# Mutating a minibinder against 5-hydroxyisourate hydrolase

The starting design was a 92-residue minibinder that rested two of its helices against strands and loops of 5-hydroxyisourate hydrolase from Drosophilinae. Every structure and binding effect described here was predicted by computation, not measured.

Target sequence: MDARKFSTHILDTSVGKAAANVRVTVSRLDEIQEWRSLRAAQTDADGRCLLLEPGQFPGGIYKLTFHVGAYYAERNVRTLYPAIDLIVDCSENQNYHIPLLLNPFGYSTYRGT

Starting design: MNLIEIGEEALERAKRMARMEGEDDLAESLKIEKASGDSVTFKVKDENGEEKTITLDKYGNPRIDEADPKARPALLLLANIFNGFLHKYFLN

Predicted complex (target, then binder):
């Protein structure tokens, strides 16, 4: 349980490159059904981001917020998305790697390895 | 650009991005199986060497084979790139 980690990887397919410096925030659903903010991080030069470290990743329901609107605004690109929220059930005792394949008007996500 | 040209451009971008991620064998296996003005079918080899496909139509609707954890991300990458080109060249 304590060895598992939560991570993401963002690729900007509109330019064929990793999406660097994208802000990602992590929240967890608490016992009164409210989102509690846990962490904010940014993707690195390879578009990768560790969201929660081993030992800091209890079971539960999490929300990832990808702040892609700000990312595209810095690049003078219009987008459909001010932000993208993903709600993920992380109840199994496993790593969760959640990539985001991104363009300004569409995205795909899946559970990676 | 027509749909065939969009398919060709999407393929080349997907191959470049896969190579960028160190997936040279995956990139090499990505190909167009068939293309027309109505749809483009892409293929990729899974971890067992079997071909898996995705078909994308001019409206951006995908039809995708069940694929293993190695092949599925490549097919999804193609779908996303293709969607971006459709918005750029076909959809207003």

On binder helix 1, Arg13 and Met17 covered the target's stretch from Leu11 to Gly16, and Glu21 formed a salt bridge with target Arg48. On helix 3, Pro73 and Leu76 lay against target Tyr110, Leu77 against Leu101, Ile81 against Thr13, and His87 against Phe105. Binder Asn80 hydrogen-bonded to target Thr13, Asn103 and the backbone of Leu101 and Gly106, while binder Asn83 also bonded to Asn103.

## Arg13→Thr

Binder Arg13 hydrogen-bonded to the backbone of target Thr13 and Ser14 and leaned on Gly16. With threonine in its place, predicted affinity fell sharply. No reliable bound arrangement emerged, perhaps because threonine was too short to reach the loop's backbone.

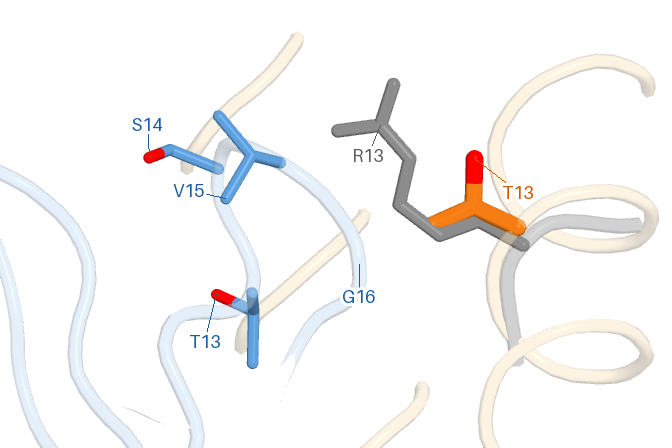
Arg13→Thr beside target Thr13 to Gly16, with the old side chain gray, the new one orange and target residues blue. Dashes in these pictures mark polar contacts in a single prediction; the description keeps to bonds found in a majority of the models.

## Gly84→Tyr

Gly84, on binder helix 3, only grazed target Asn103. Mutating it to tyrosine raised predicted affinity, and this design became the running best. The ring lay against target Ser14, Asn103, Pro104 and Phe105. Covering both loops probably outweighed the loss of binder Asn80's bond to the target's Gly106 backbone.

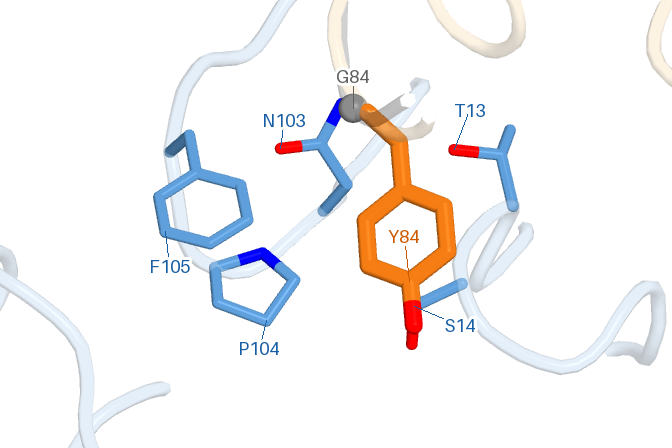
Gly84→Tyr with target Ser14, Asn103, Pro104 and Phe105.

## Met17→Arg

Arginine replaced binder Met17, which had rested on target Leu11, Thr13 and Gly16. The calculation strongly disfavored the mutation and could not place the binder with confidence. A charged group was probably hard to bury beside the target's leucine.

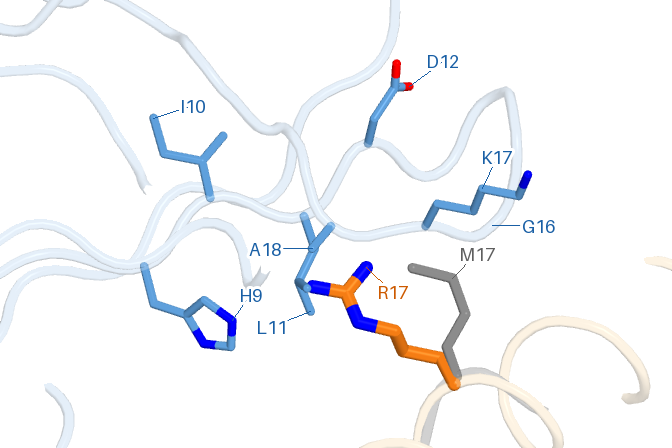
Met17→Arg, laid onto the earlier design's pose, near target Leu11, Asp12, Gly16 and Lys17.

## His87→Tyr

Binder His87, which touched target Phe105 from helix 3, became tyrosine. Predicted affinity was essentially unchanged, and histidine was kept. Tyrosine met the same phenylalanine, suggesting that either ring could supply this contact.

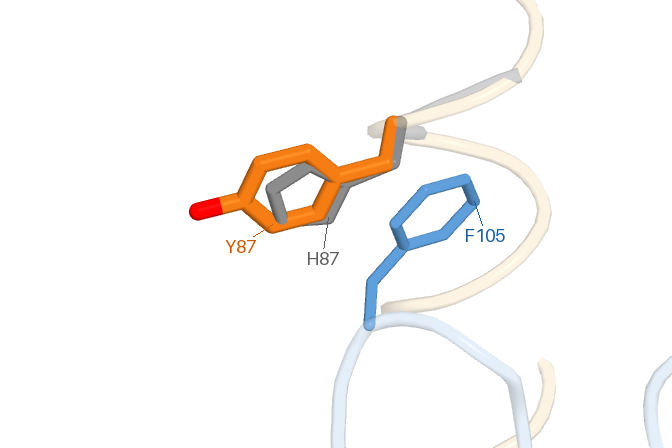
His87→Tyr next to target Phe105.

## Glu21→Met and Tyr84→Gly

In the running best, Glu21 touched target His9 and paired with Arg48, while binder Tyr84 covered target Ser14 and Asn103 to Phe105. The predicted effect of mutating both was negative.

Met21 reached target Leu11, Leu101 and Tyr110, binder Met20 gained contacts with Leu11 and Arg48, and binder Asn80 recovered its bond to Gly106. Gly84, however, scarcely reached the target. Losing the ring plausibly cost more than these gains returned, although Met21 was not tested alone.

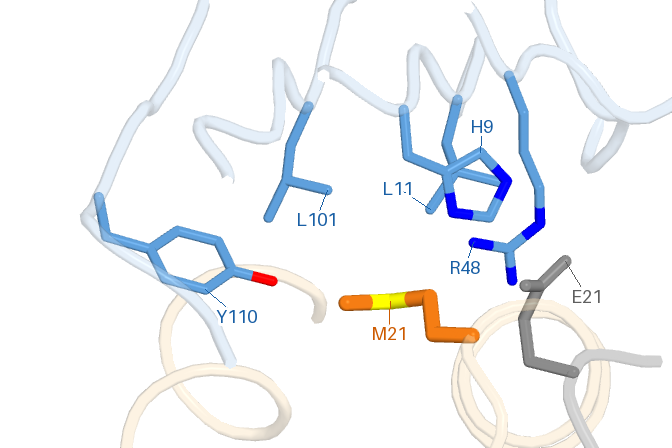
Glu21→Met among target His9, Leu11, Arg48, Leu101 and Tyr110.

## Glu21→Leu and Arg63→Ser

This design changed binder Glu21, the partner of target His9 and Arg48, together with Arg63, a strand 4 residue with no lasting target contact. Predicted affinity increased, and both mutations joined Tyr84 in the running best.

Leu21 sat against target His9 and Leu11. Binder Met20 gained contact with target Leu11 and Ala18, and binder Leu76 with Ser108. The salt bridge disappeared, as did binder Asn80's packing against Leu101 and Asn83's bond to Asn103. Nonpolar cover around target Leu11 may have been worth more than the charge pair, but neither mutation was isolated.

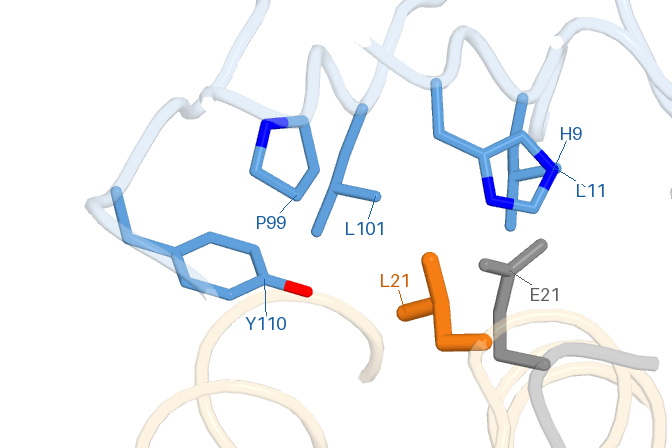
Glu21→Leu, with the old binder laid onto the new pose, near target His9, Leu11 and Leu101.

## Arg13→His and His87→Met

Binder Arg13 held the backbone of target Thr13 and Ser14, and binder His87 touched Phe105. Replacing them with histidine and methionine caused a large decrease in predicted affinity. His13 bonded to the target's Thr13 backbone and touched Val15 and Gly16, but missed Ser14. Met87 still met Phe105, while binder Leu76 left Ser108. The missing hydrogen bond was a plausible cause, though either mutation could have contributed.

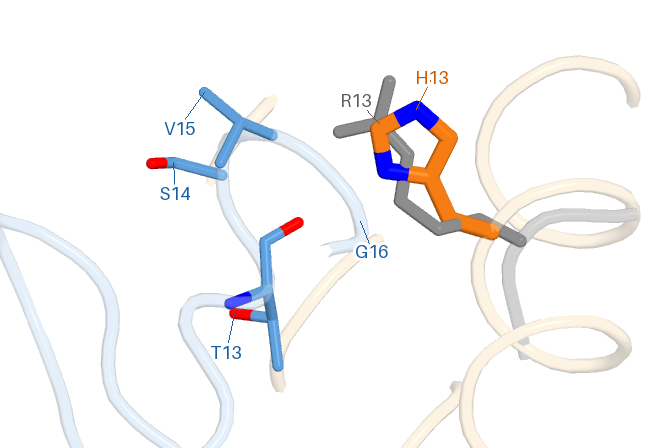
Arg13→His beside target Thr13, Ser14, Val15 and Gly16.

## Arg72→Met and Tyr84→Ser

On binder helix 3, Arg72 only brushed target Tyr110, whereas Tyr84 spanned the two target loops. Mutating them together left predicted affinity about level, and the running best stood.

Met72 made no stable contact. Ser84 kept target Ser14 and Asn103 but lost Pro104 and Phe105, while binder Asn80 and Asn83 regained bonds to the Gly106 backbone and Asn103, respectively. Those bonds may have offset the missing ring, though Met72 could also have played a part.

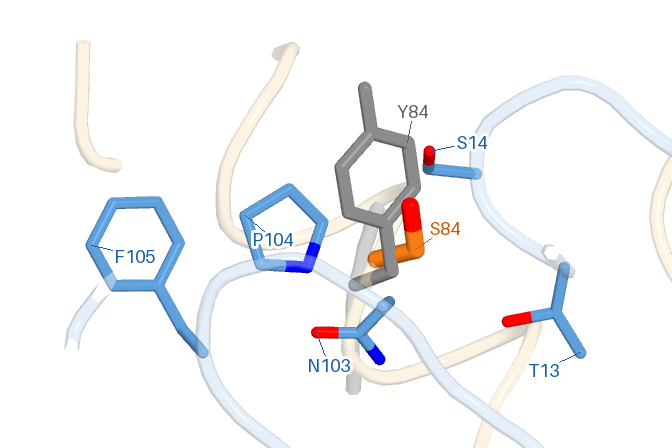
Tyr84→Ser with target Ser14, Asn103, Pro104 and Phe105.

## Leu21→Phe and Ile81→Asn

Binder Leu21 lay against target His9 and Leu11, and binder Ile81 against Thr13. The predicted effect of this pair of mutations was strongly negative, and no dependable pose was found. Phenylalanine may have been too bulky, or asparagine too polar for a packing role; the design could not distinguish these possibilities.

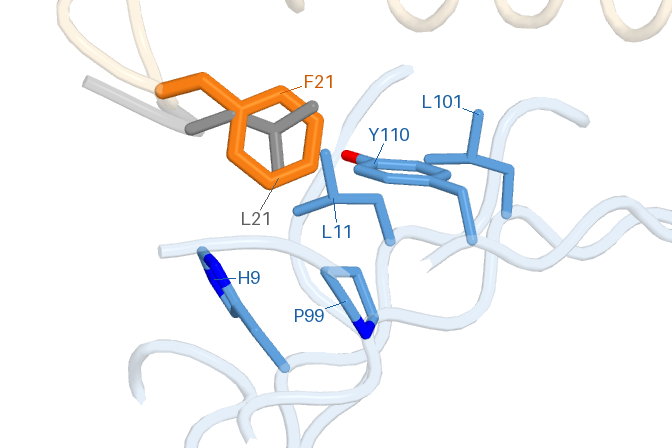
Leu21→Phe near target His9, Leu11, Pro99, Leu101 and Tyr110.

## Arg13→Phe

Phenylalanine replaced binder Arg13, the hydrogen-bond donor to target Thr13 and Ser14. Predicted affinity decreased. The ring rested on target Val15 and Gly16 but could not bond to the backbone, suggesting that packing alone was an incomplete substitute for arginine.

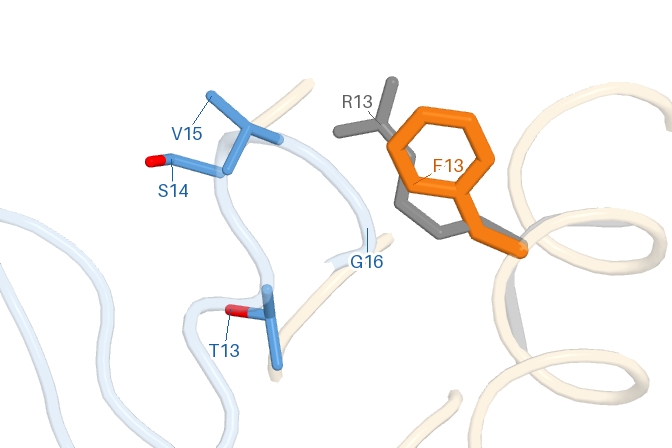
Arg13→Phe alongside target Thr13 to Gly16.

## Arg13→Thr with Leu21, Ser63 and Tyr84 present

Threonine was tried again at binder Arg13, which still engaged target Thr13, Ser14 and Gly16. Predicted affinity fell steeply. This time a pose emerged, with the threonine only skimming target Thr13 and Gly16, consistent with a need for both reach and hydrogen-bond donors.

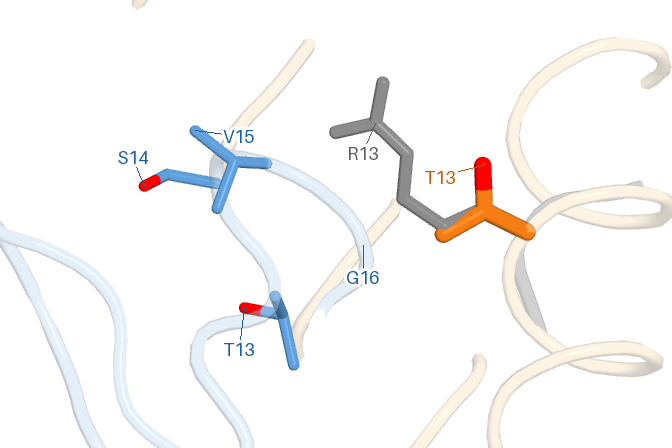
Arg13→Thr with target Thr13, Ser14, Val15 and Gly16.

## Leu77→Phe and Tyr84→Phe

Binder Leu77 touched target Leu101, and binder Tyr84 touched Ser14 and Asn103 to Phe105. Phenylalanine at both positions was heavily disfavored by the calculation. Each new ring kept its predecessor's partners, and binder Met17, Met20 and Asn80 even gained interactions, so the contacts did not explain the result. Crowding at position 77 and loss of the tyrosine hydroxyl both remained possible.

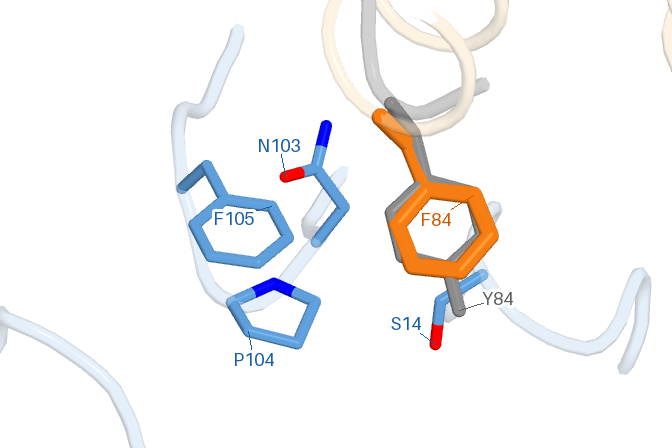
Tyr84→Phe against target Ser14, Asn103, Pro104 and Phe105.

## Arg16→Met and Met17→Gln

On binder helix 1, Arg16 lightly touched target Gly16, and Met17 covered Leu11, Thr13 and Gly16. With both mutated, predicted affinity fell. Met16 stayed marginal, while Gln17 kept the old contacts and added a bond to the backbone of target Lys17. That bond may not have repaid the cost of removing an amide from water.

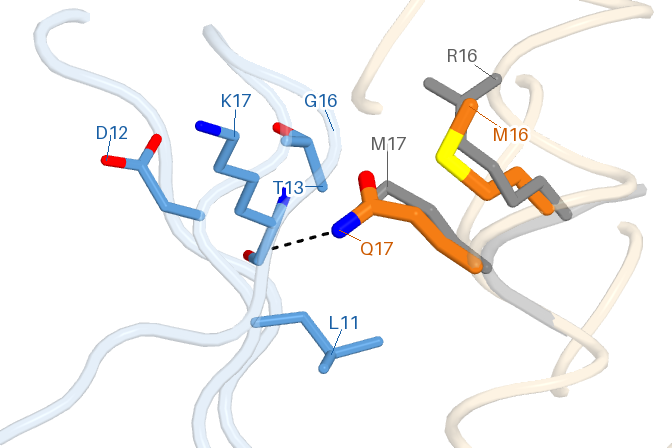
Arg16→Met and Met17→Gln near target Leu11, Thr13, Gly16 and Lys17.

## Met17→Gln

The glutamine mutation was next made alone, at the same binder position over target Leu11, Thr13 and Gly16. The decrease in predicted affinity was large. Gln17 kept these partners and bonded to the target's Thr13 backbone, but binder Arg13 lost its own bond there and its contact with Gly16. Binder Met20 also left target Ala18.

Glutamine may have competed with Arg13, besides being polar at a site that seemed to suit methionine. The milder loss in the preceding design suggested that Met16 had softened the effect.

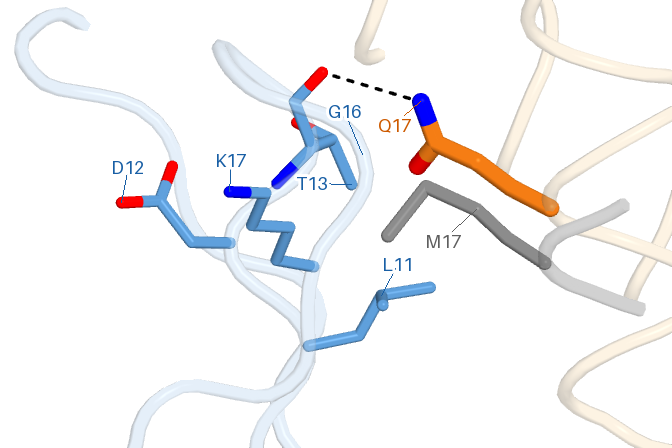
Met17→Gln with target Leu11, Asp12, Thr13, Gly16 and Lys17.

## Leu77→Phe and Tyr84→Glu

Binder Leu77, on target Leu101, became phenylalanine, and binder Tyr84, across the Ser14 and Pro104 loops, became glutamate. Predicted affinity fell a long way, and the binder's placement was uncertain. A charge beside target Pro104 and Phe105 could have been costly. Both designs containing Phe77 had now fared badly, which cast suspicion on it without isolating it.

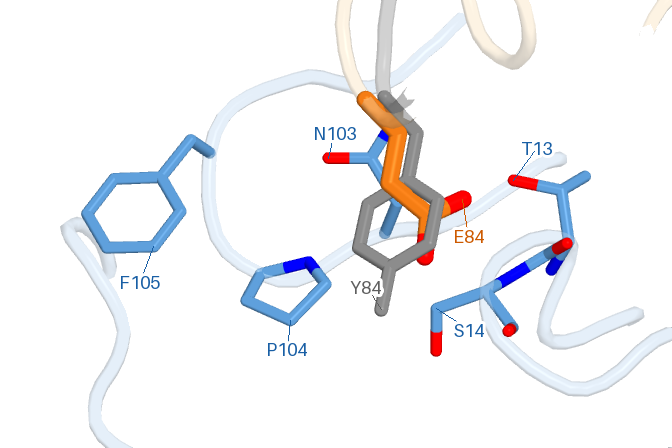
Tyr84→Glu near target Ser14, Asn103, Pro104 and Phe105.

## Pro69→Ser

Pro69 lay in a binder loop and had no persistent contact with the target. Serine there was favored by the calculation and was carried into the running best. It made no steady contact either, so the interface offered no explanation. A more flexible loop might have let helix 3 settle better, but that was conjecture.

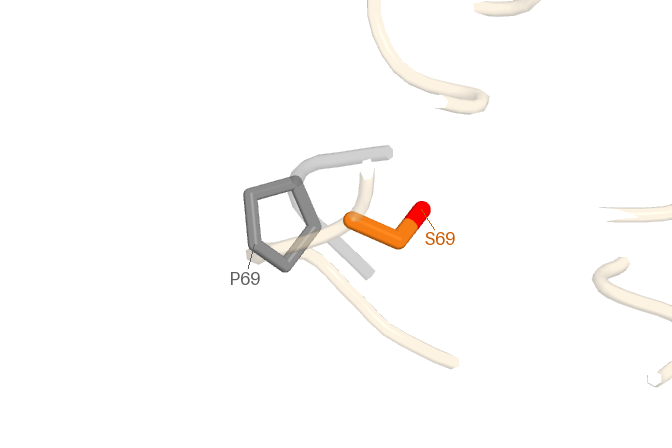
Pro69→Ser, with no target residue close enough to be drawn.

## Tyr84→Asn

Asparagine replaced binder Tyr84, which had covered target Ser14, Asn103, Pro104 and Phe105. The predicted effect was negative. Asn84 kept only Ser14 and Asn103, and binder Asn83 regained its bond to Asn103. Uncovering Pro104 and Phe105 probably mattered. The Ser84 design had tolerated that loss, but it had also recovered binder Asn80's bond to Gly106 and carried Met72.

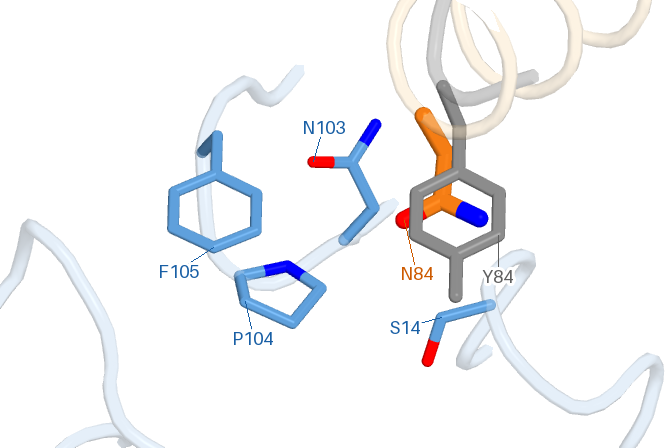
Tyr84→Asn beside target Ser14, Asn103, Pro104 and Phe105.

## Arg72→Met and Leu77→Ala

Binder Arg72 made glancing contact with target Tyr110, and binder Leu77 rested on Leu101. When both were mutated, predicted affinity decreased sharply. Met72 had no lasting partner and Ala77 hardly reached Leu101, although binder Asn80 now lay against it. Lost packing at position 77 seemed the likelier cause, since Met72 had earlier appeared in a neutral design, but neither mutation was tested singly.

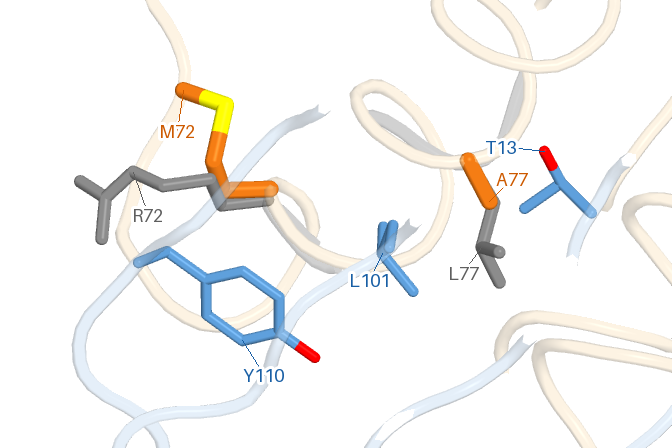
Arg72→Met and Leu77→Ala with target Thr13, Leu101 and Tyr110.

## The resulting design

The overall best design carried Glu21→Leu, Arg63→Ser, Pro69→Ser and Gly84→Tyr. Its predicted affinity was far above that of the starting design, and its interface was modelled with confidence.

Final sequence: MNLIEIGEEALERAKRMARMLGEDDLAESLKIEKASGDSVTFKVKDENGEEKTITLDKYGNPSIDEADSKARPALLLLANIFNYFLHKYFLN

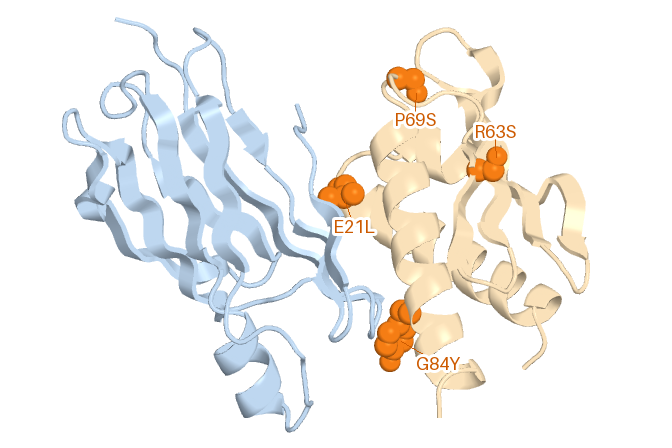
The whole final complex, with the target pale blue, the binder pale orange and side chains that differ from the start as orange spheres.

## What the predictions favored against this target

On binder helix 1, the predictions favored a long hydrogen-bond donor at position 13, where arginine held the backbone of target Thr13 and Ser14. Beside it they favored nonpolar cover for target Leu11, supplied by binder Met17, Met20 and Leu21. The salt bridge to target Arg48 was dispensable.

On helix 3, they favored leucine at position 77 against target Leu101 and tyrosine at 84 across Ser14 and Asn103 to Phe105, although Ser84 paired with Met72 did about as well. Position 87 accepted histidine or tyrosine. Binder Asn80's hydrogen bonds and the packing of Pro73 and Leu76 on target Tyr110 remained in the final interface but were never probed by mutation. Away from the interface, serine was preferred to proline at 69.

The predictions argued against threonine, phenylalanine and probably histidine at binder position 13, and against charged or polar residues at 17. Less certainly, because the evidence came from paired mutations, they also argued against enlarging or shrinking Leu77, and against Phe21, Asn81 and Glu84.